# Side-chain choices in a minibinder for a chitin-binding type-3 domain-containing protein

The target is a chitin-binding type-3 domain-containing protein from Gammaproteobacteria, or possibly one domain of it.

Target sequence: MSDILNAELAALLDKRALVGISYYDINGDTLQQRMLAGTVVRVTANDGITLRQSDEQEFTIPSSTAPWFIAPAGNYKTGDGEAVNNPDYLVTWDVHRCQDMDKPEGEHQWWEWVANTTPPSVG

Starting binder, the initial reference: SRLVLRLEPEERNGVLYNRLTGLVRDKRGRIRPEIVRARADQGQAAALLDSFLHIARILGYEPYEEPQ

Computed backbone of the complex, before any changes:
């Protein structure tokens, strides 16, 4: 790991993030939103970015910096109501259920991770 | 018992993806594939597995495990 992207990923190690993940059905309806907080404990270009929550459980998101934005100062909450004070970053991923009836049977539907690159309302 | 998973590359419109296919049991008891993917230039193997498990939970499906 030694190119510019790998350096950007490595810089995330030990940073605190509030991660929003939104799941959308084929018609665009929101199926679920998750709001998780954690500290980045592993960054690998092949496996993703792994964060550890306050209860020591881990979750992994794709290894892209595109949806990572410096968090405005403030108090945030996870979906479970855990307070998160001044995280380093806000991260938003969208997971879309997709359909293409031209695909072979069994492959008409899938889910696709898409980085949300819309900056939060901050200066 | 073991989850039935396949991770493989896929090209679509000139873009490379990694595709995880897992099997789930739906609410009618049928075994069917559930597919999750993301661009291959974003490291993804663990992220795809985590999301497959979570998506099954959202849908009320159970990940299918082969009996031993």
């Amino acid at each position: 790991m030694s190119d510019i992207l790998n350096a950007e990923l490595a810089a995330l190690l030990d940073k605190r993030a509030l991660v929003g993940i939104s799941y959308y059905d084929i018609n665009g309806d929101t199926l679920q939103q998750r709001m998780l907080a954690g500290t980045v404990v592993r960054v690998t270009a092949n496996d993703g970015i792994t964060l550890r929550q306050s209860d020591e459980q881990e979750f992994t998101i794709p290894s892209s910096t595109a949806p990572w934005f410096i968090a405005p100062a403030g108090n945030y909450k996870t979906g479970d109501g855990e307070a998160v004070n001044n995280p380093d970053y806000l991260v938003t991923w969208d997971v879309h259920r997709c359909q293409d009836m031209d695909k072979p049977e069994g492959e008409h539907q899938w889910w696709e991770w898409v980085a949300n690159t819309t900056p939060p309302s901050v200066g | 018992s073991r989850l039935v998973l396949r991770l493989e590359p896929e090209e679509r419109n000139g873009v490379l993806y990694n595709r995880l296919t897992g099997l789930v049991r739906d609410k009618r008891g049928r075994i069917r594939p559930e597919i999750v993917r993301a661009r291959a230039d974003q490291g993804q193997a663990a992220a795809l597995l985590d999301s497959f498990l979570h998506i099954a939970r959202i849908l009320g499906y159970e990940p299918y495990e082969e009996p031993q």

All structures and binding effects described here come from computation, and none has been measured.

## 1. I58V

Mutating the binder's I58 to valine gives a predicted loss. In the reference, this helix residue rests against the target's Y23 and Q32. Valine is a carbon shorter and may reach them less well, but the model cannot place this design with confidence, so that explanation is tentative. I58 stays.

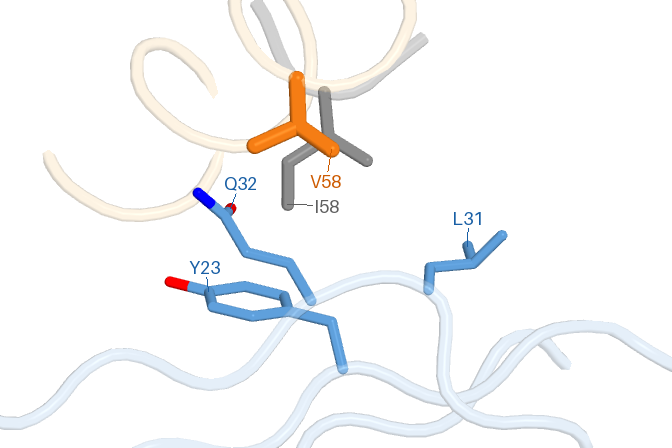
Binder mutation I58V, with the old side chain in gray, the new one in orange and target residues Y23, L31 and Q32 in blue. Dashes in these pictures mark polar contacts in a single prediction; the text follows the consensus of the predictions, so the two can differ.

## 2. V36I

With V36I, in the binder's third strand, predicted binding is essentially unchanged. Both side chains lie against the target's W111, so the extra carbon finds no new partner. Elsewhere, binder Y17 loses its hydrogen bond and packing with target E112, at no apparent net cost. The reference keeps valine.

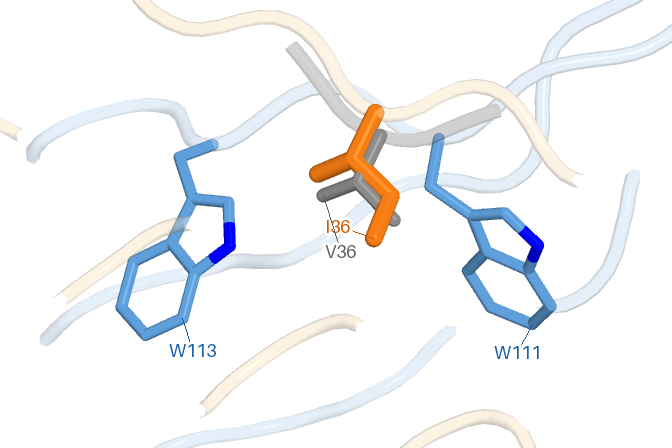
V36I beside the target's W111 and W113.

## 3. I35L

I35L, on the same strand, is about as likely to bind as the reference, by the model. Leucine preserves the packing against target E107 and W110, along with the backbone hydrogen bond to W111. Binder Q44 gains a hydrogen bond to target S63, while binder P33 loses touch with target G106. The two isomers seem to do the same job, and I35 is retained.

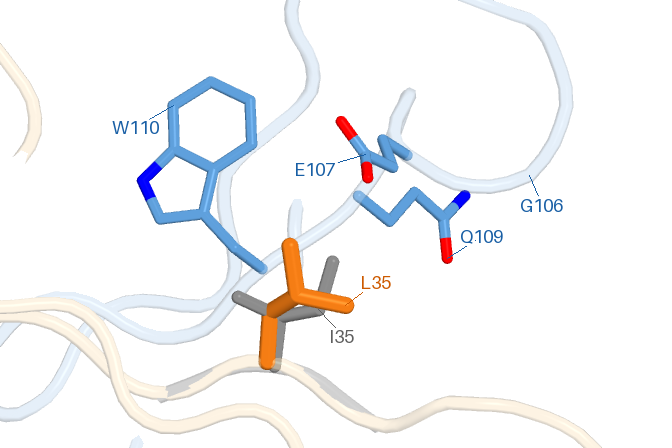
I35L with target residues G106, E107, Q109 and W110.

## 4. L59G

The helix mutation L59G is neutral in the prediction. Leucine touches the target's W111, whereas glycine makes no lasting contact. Binder E34 gains a salt bridge to target R97 and binder I58 reaches target L31, while binder R37 loses its salt bridge to target E112. Either the leucine contributes little or the new contacts compensate for it. The reference is unchanged.

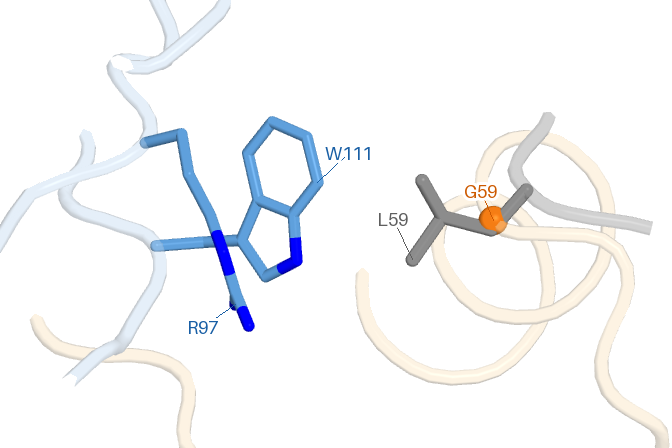
L59G near the target's R97 and W111.

## 5. R37V

R37V, in the third strand, brings a large predicted gain. Arginine lies against target W110 and E112, forms a salt bridge with E112, and pairs its backbone with W111 and W113. Valine keeps the packing and backbone bonds but gives up the salt bridge, and binder Y17 also lets go of E112.

The contacts alone do not explain the improvement. One plausible reason is that valine, branched at its beta carbon, favors a strand conformation and steadies the pairing with the target. This design becomes the reference.

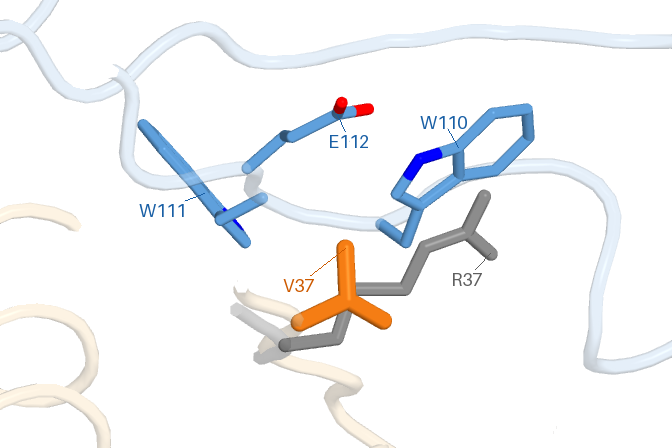
R37V alongside target residues W110, W111 and E112.

## 6. H54E

Adding H54E makes no appreciable difference to predicted binding. Both residues sit on the helix against the target's Y23 and R34. Histidine hydrogen-bonds to target Q32, while glutamate forms a salt bridge with R34 instead. This looks like an even exchange of polar interactions, and H54 remains.

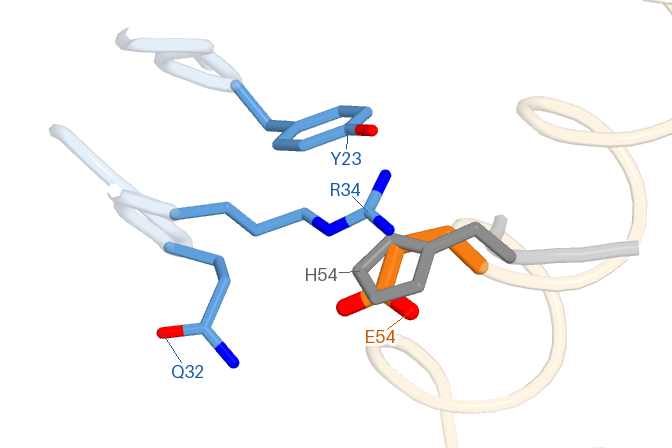
H54E with the target's Y23, Q32 and R34.

## 7. I55F

By the model, the I55F design is much less likely to bind. Isoleucine at this helix position contacts both Y23 and W111 of the target, but phenylalanine keeps only W111. A new salt bridge from binder E34 to target R97 does not rescue it. The larger, flat ring probably fits poorly between these aromatic residues, despite being hydrophobic. The mutation is dropped.

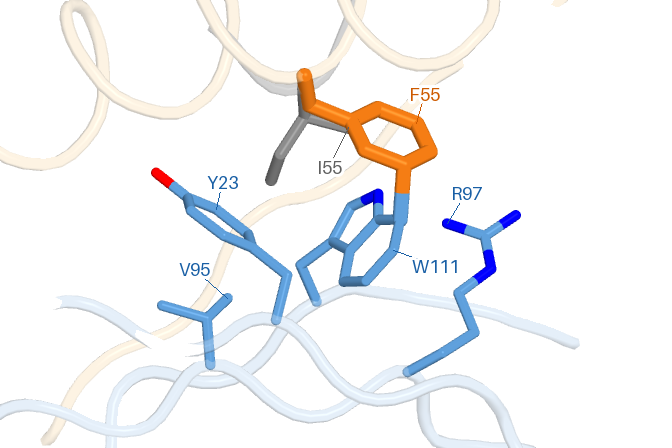
I55F among target residues Y23, V95, R97 and W111.

## 8. A46R

A predicted gain follows from A46R, near the start of the helix. Like alanine, arginine touches target D47 and T60, and its backbone now hydrogen-bonds to that of D47. Elsewhere, binder R32 is no longer close to the like-charged target R97.

A positive charge may suit the neighborhood of the acidic D47, although no salt bridge appears. The new reference carries both R37V and A46R.

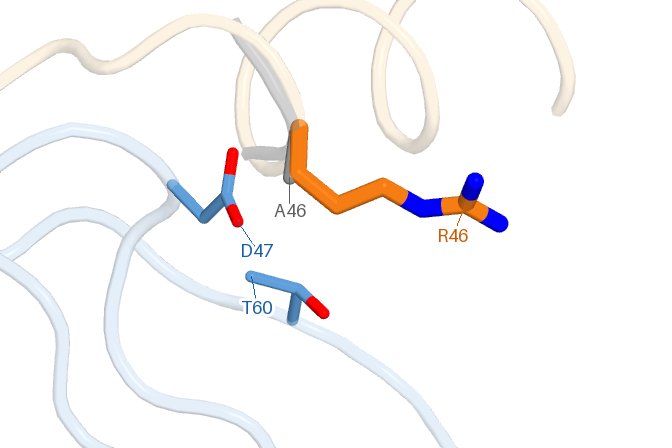
A46R next to the target's D47 and T60.

## 9. Q42R

Q42R, in the loop before the helix, makes the binder less likely to bind in the model. Glutamine rests against target S64 and shares a backbone hydrogen bond with S63. Arginine abandons both, instead touching target M1, L5 and A45 and hydrogen-bonding to N6. The original hold on the S63 loop appears to be worth more than these replacements, so Q42 stays.

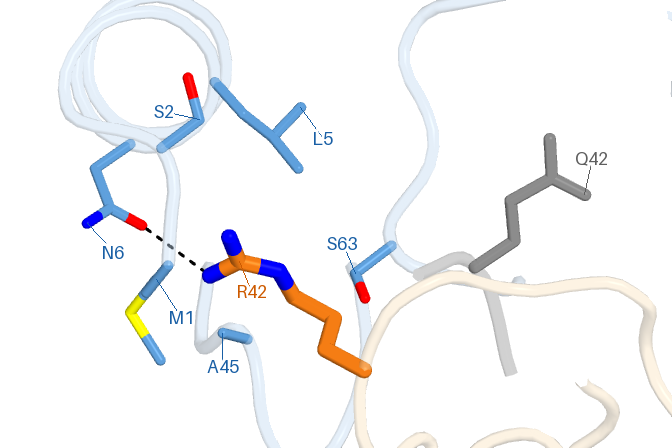
Q42R, with the old binder overlaid on the new pose, and target residues M1, L5, N6, A45 and S63.

## 10. I35V

Shortening the binder's I35 with I35V produces a predicted loss. Valine retains the contact with target W110 and the backbone bond to W111, but no longer reaches E107. Leucine keeps that contact and is neutral in design 3, which suggests that reach matters more here than beta branching. The reference keeps isoleucine.

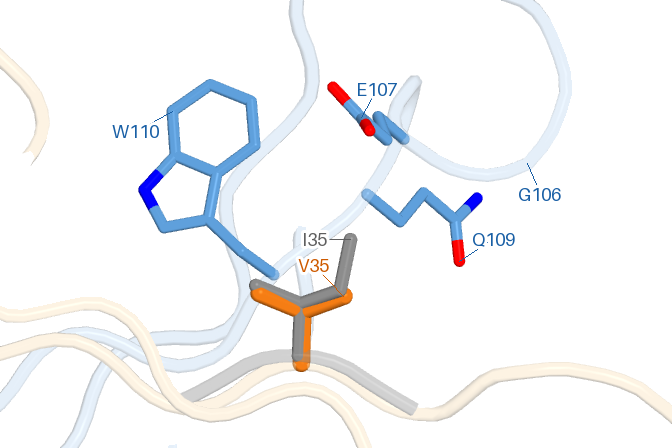
I35V beside target residues G106, E107, Q109 and W110.

## 11. R46I

R46I comes out as a predicted loss. Isoleucine makes the same backbone bond to target D47 and also touches D47 and T60, so the contacts offer no explanation. Arginine outranks both alanine and isoleucine here, which would fit a benefit from its charge or its long, flexible chain. R46 is retained.

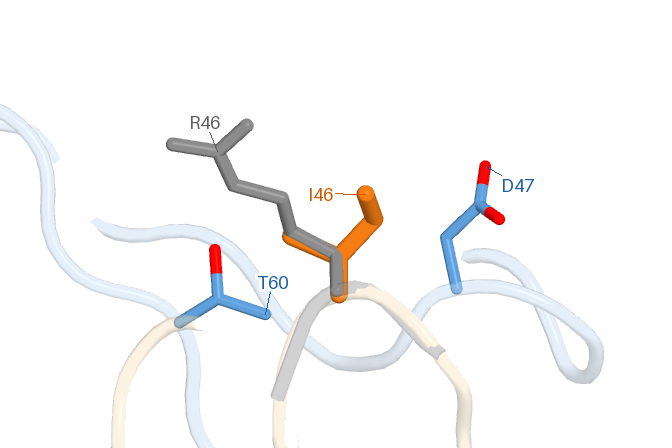
R46I with the target's D47 and T60.

## 12. A47Y

The model rates the helix mutation A47Y as less likely to bind. Alanine nestles against target T60, I61 and P62, with a backbone hydrogen bond to target D47. Tyrosine keeps the packing and extends to W113, but binder positions 46 and 47 both lose their backbone bonds to D47. Binder V37 also loses contact with target E112. The bulky ring probably pushes the start of the helix out of place, and alanine stays.

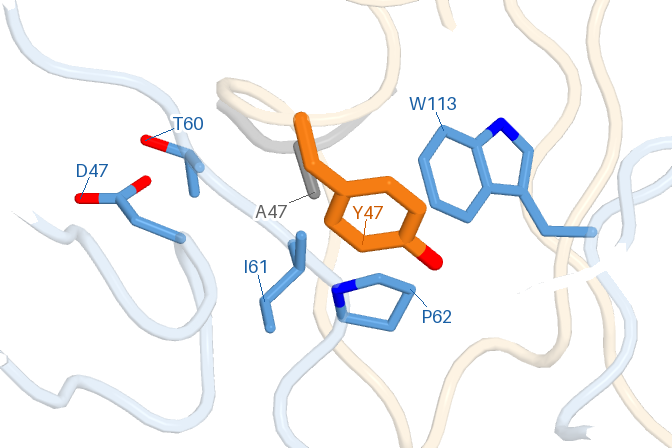
A47Y among target residues D47, T60, I61, P62 and W113.

## 13. D41W

In the binder's loop, D41W leads to a predicted loss. Aspartate only grazes target S63, while tryptophan settles against S64. That contact does not account for the result, though a large hydrophobic ring may be poorly suited to a spot beside small polar residues. The mutation is not carried forward.

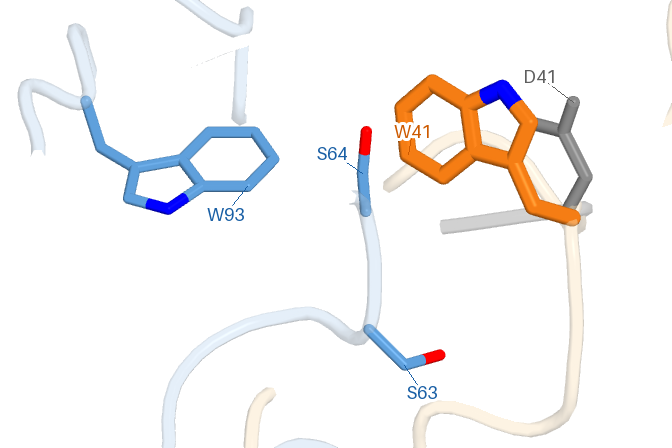
D41W near the target's S63, S64 and W93.

## 14. I35D

For I35D, the predicted loss is large. Aspartate still touches target W110 and keeps the backbone bond to W111, but loses E107. The salt bridge from binder R19 to E107 also disappears, as do the contacts of binder P33 with target G106 and binder V37 with target E112.

Like valine, aspartate is short. It also brings a negative charge near E107 and is a poor strand former, which may explain the heavier penalty. I35 stays.

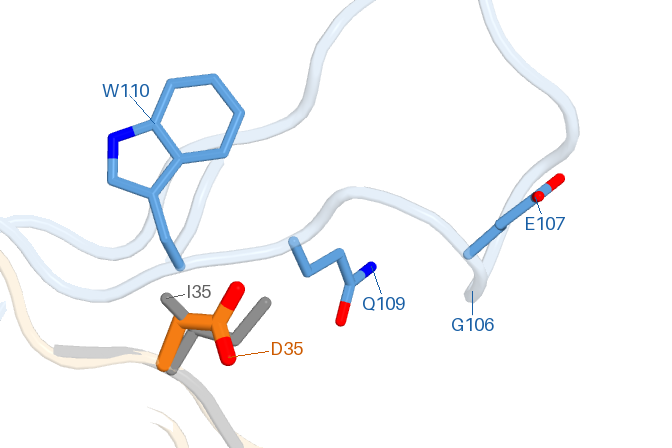
I35D with target residues G106, E107, Q109 and W110.

## 15. Q44L

The loop mutation Q44L leaves the design far less likely to bind, by the model. Glutamine brushes lightly against target A45, N46, D47, G48, P62 and S63, whereas leucine makes a firm contact with P62 alone. A branched, nonpolar side chain may fit this largely polar patch badly, though the contacts do not explain the size of the effect. The reference keeps Q44.

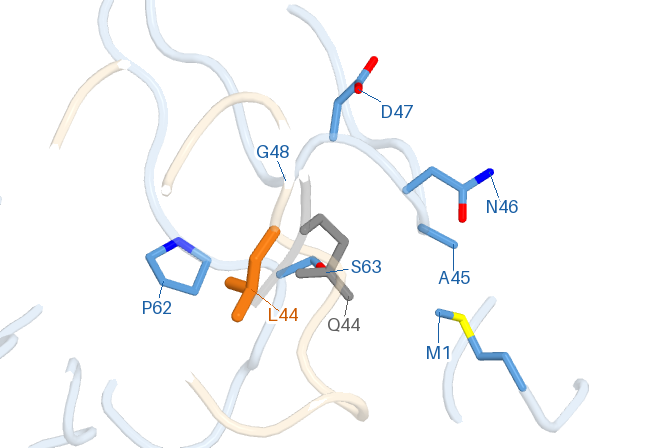
Q44L beside the target's A45, N46, D47, G48, P62 and S63.

## 16. Q44M

Q44M gives a predicted loss. Methionine replaces glutamine's light contacts with packing against target P62 and a backbone hydrogen bond to N46. That bond, or an unbranched shape closer to glutamine's, could be why it fares less badly than leucine. Both replacements lack the amide, suggesting that polarity helps here, and Q44 remains.

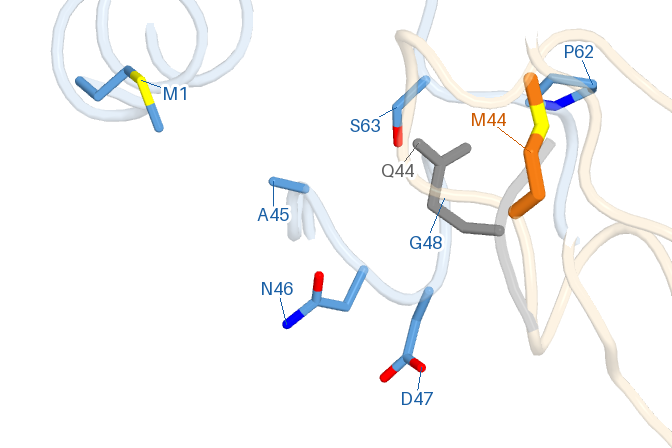
Q44M with target residues A45, N46, D47, G48, P62 and S63.

## The overall best design

Design 8, carrying R37V and A46R, ranks highest. It shows a large predicted gain over the starting binder, and its interface is modelled with confidence.

Final sequence: SRLVLRLEPEERNGVLYNRLTGLVRDKRGRIRPEIVVARADQGQARALLDSFLHIARILGYEPYEEPQ

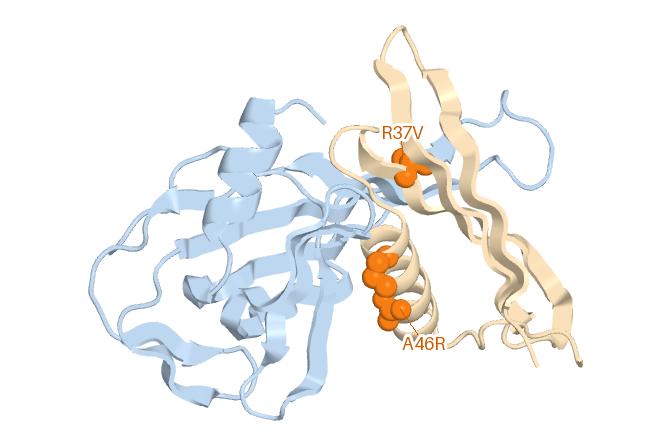
The final complex, with the target in pale blue, the binder in pale orange and the side chains from R37V and A46R as orange spheres.

## What this target wants from a binder

The predictions favor a binder strand that pairs with the backbone of target W111 and W113 through positions 35 and 37. Position 35 suits a hydrophobic side chain long enough to reach target E107, either isoleucine or leucine. Position 36 accepts valine or isoleucine. At 37, valine is strongly preferred to arginine despite the lost salt bridge.

On the binder's helix, the model favors arginine at 46 and a small alanine at 47, with both backbones bonded to target D47. Isoleucine is preferred at 55 and, less certainly, at 58, both against target Y23. Position 54 takes histidine or glutamate, and 59 tolerates losing its side chain. In the connecting loop, the polar D41, Q42 and Q44 outrank every replacement tried.

The predictions argue most strongly against aspartate at binder position 35, leucine at 44 and phenylalanine at 55. Large aromatic residues at 41 and 47 are also disfavored, as is trading backbone hydrogen bonds at 42 or 47 for extra side-chain contacts.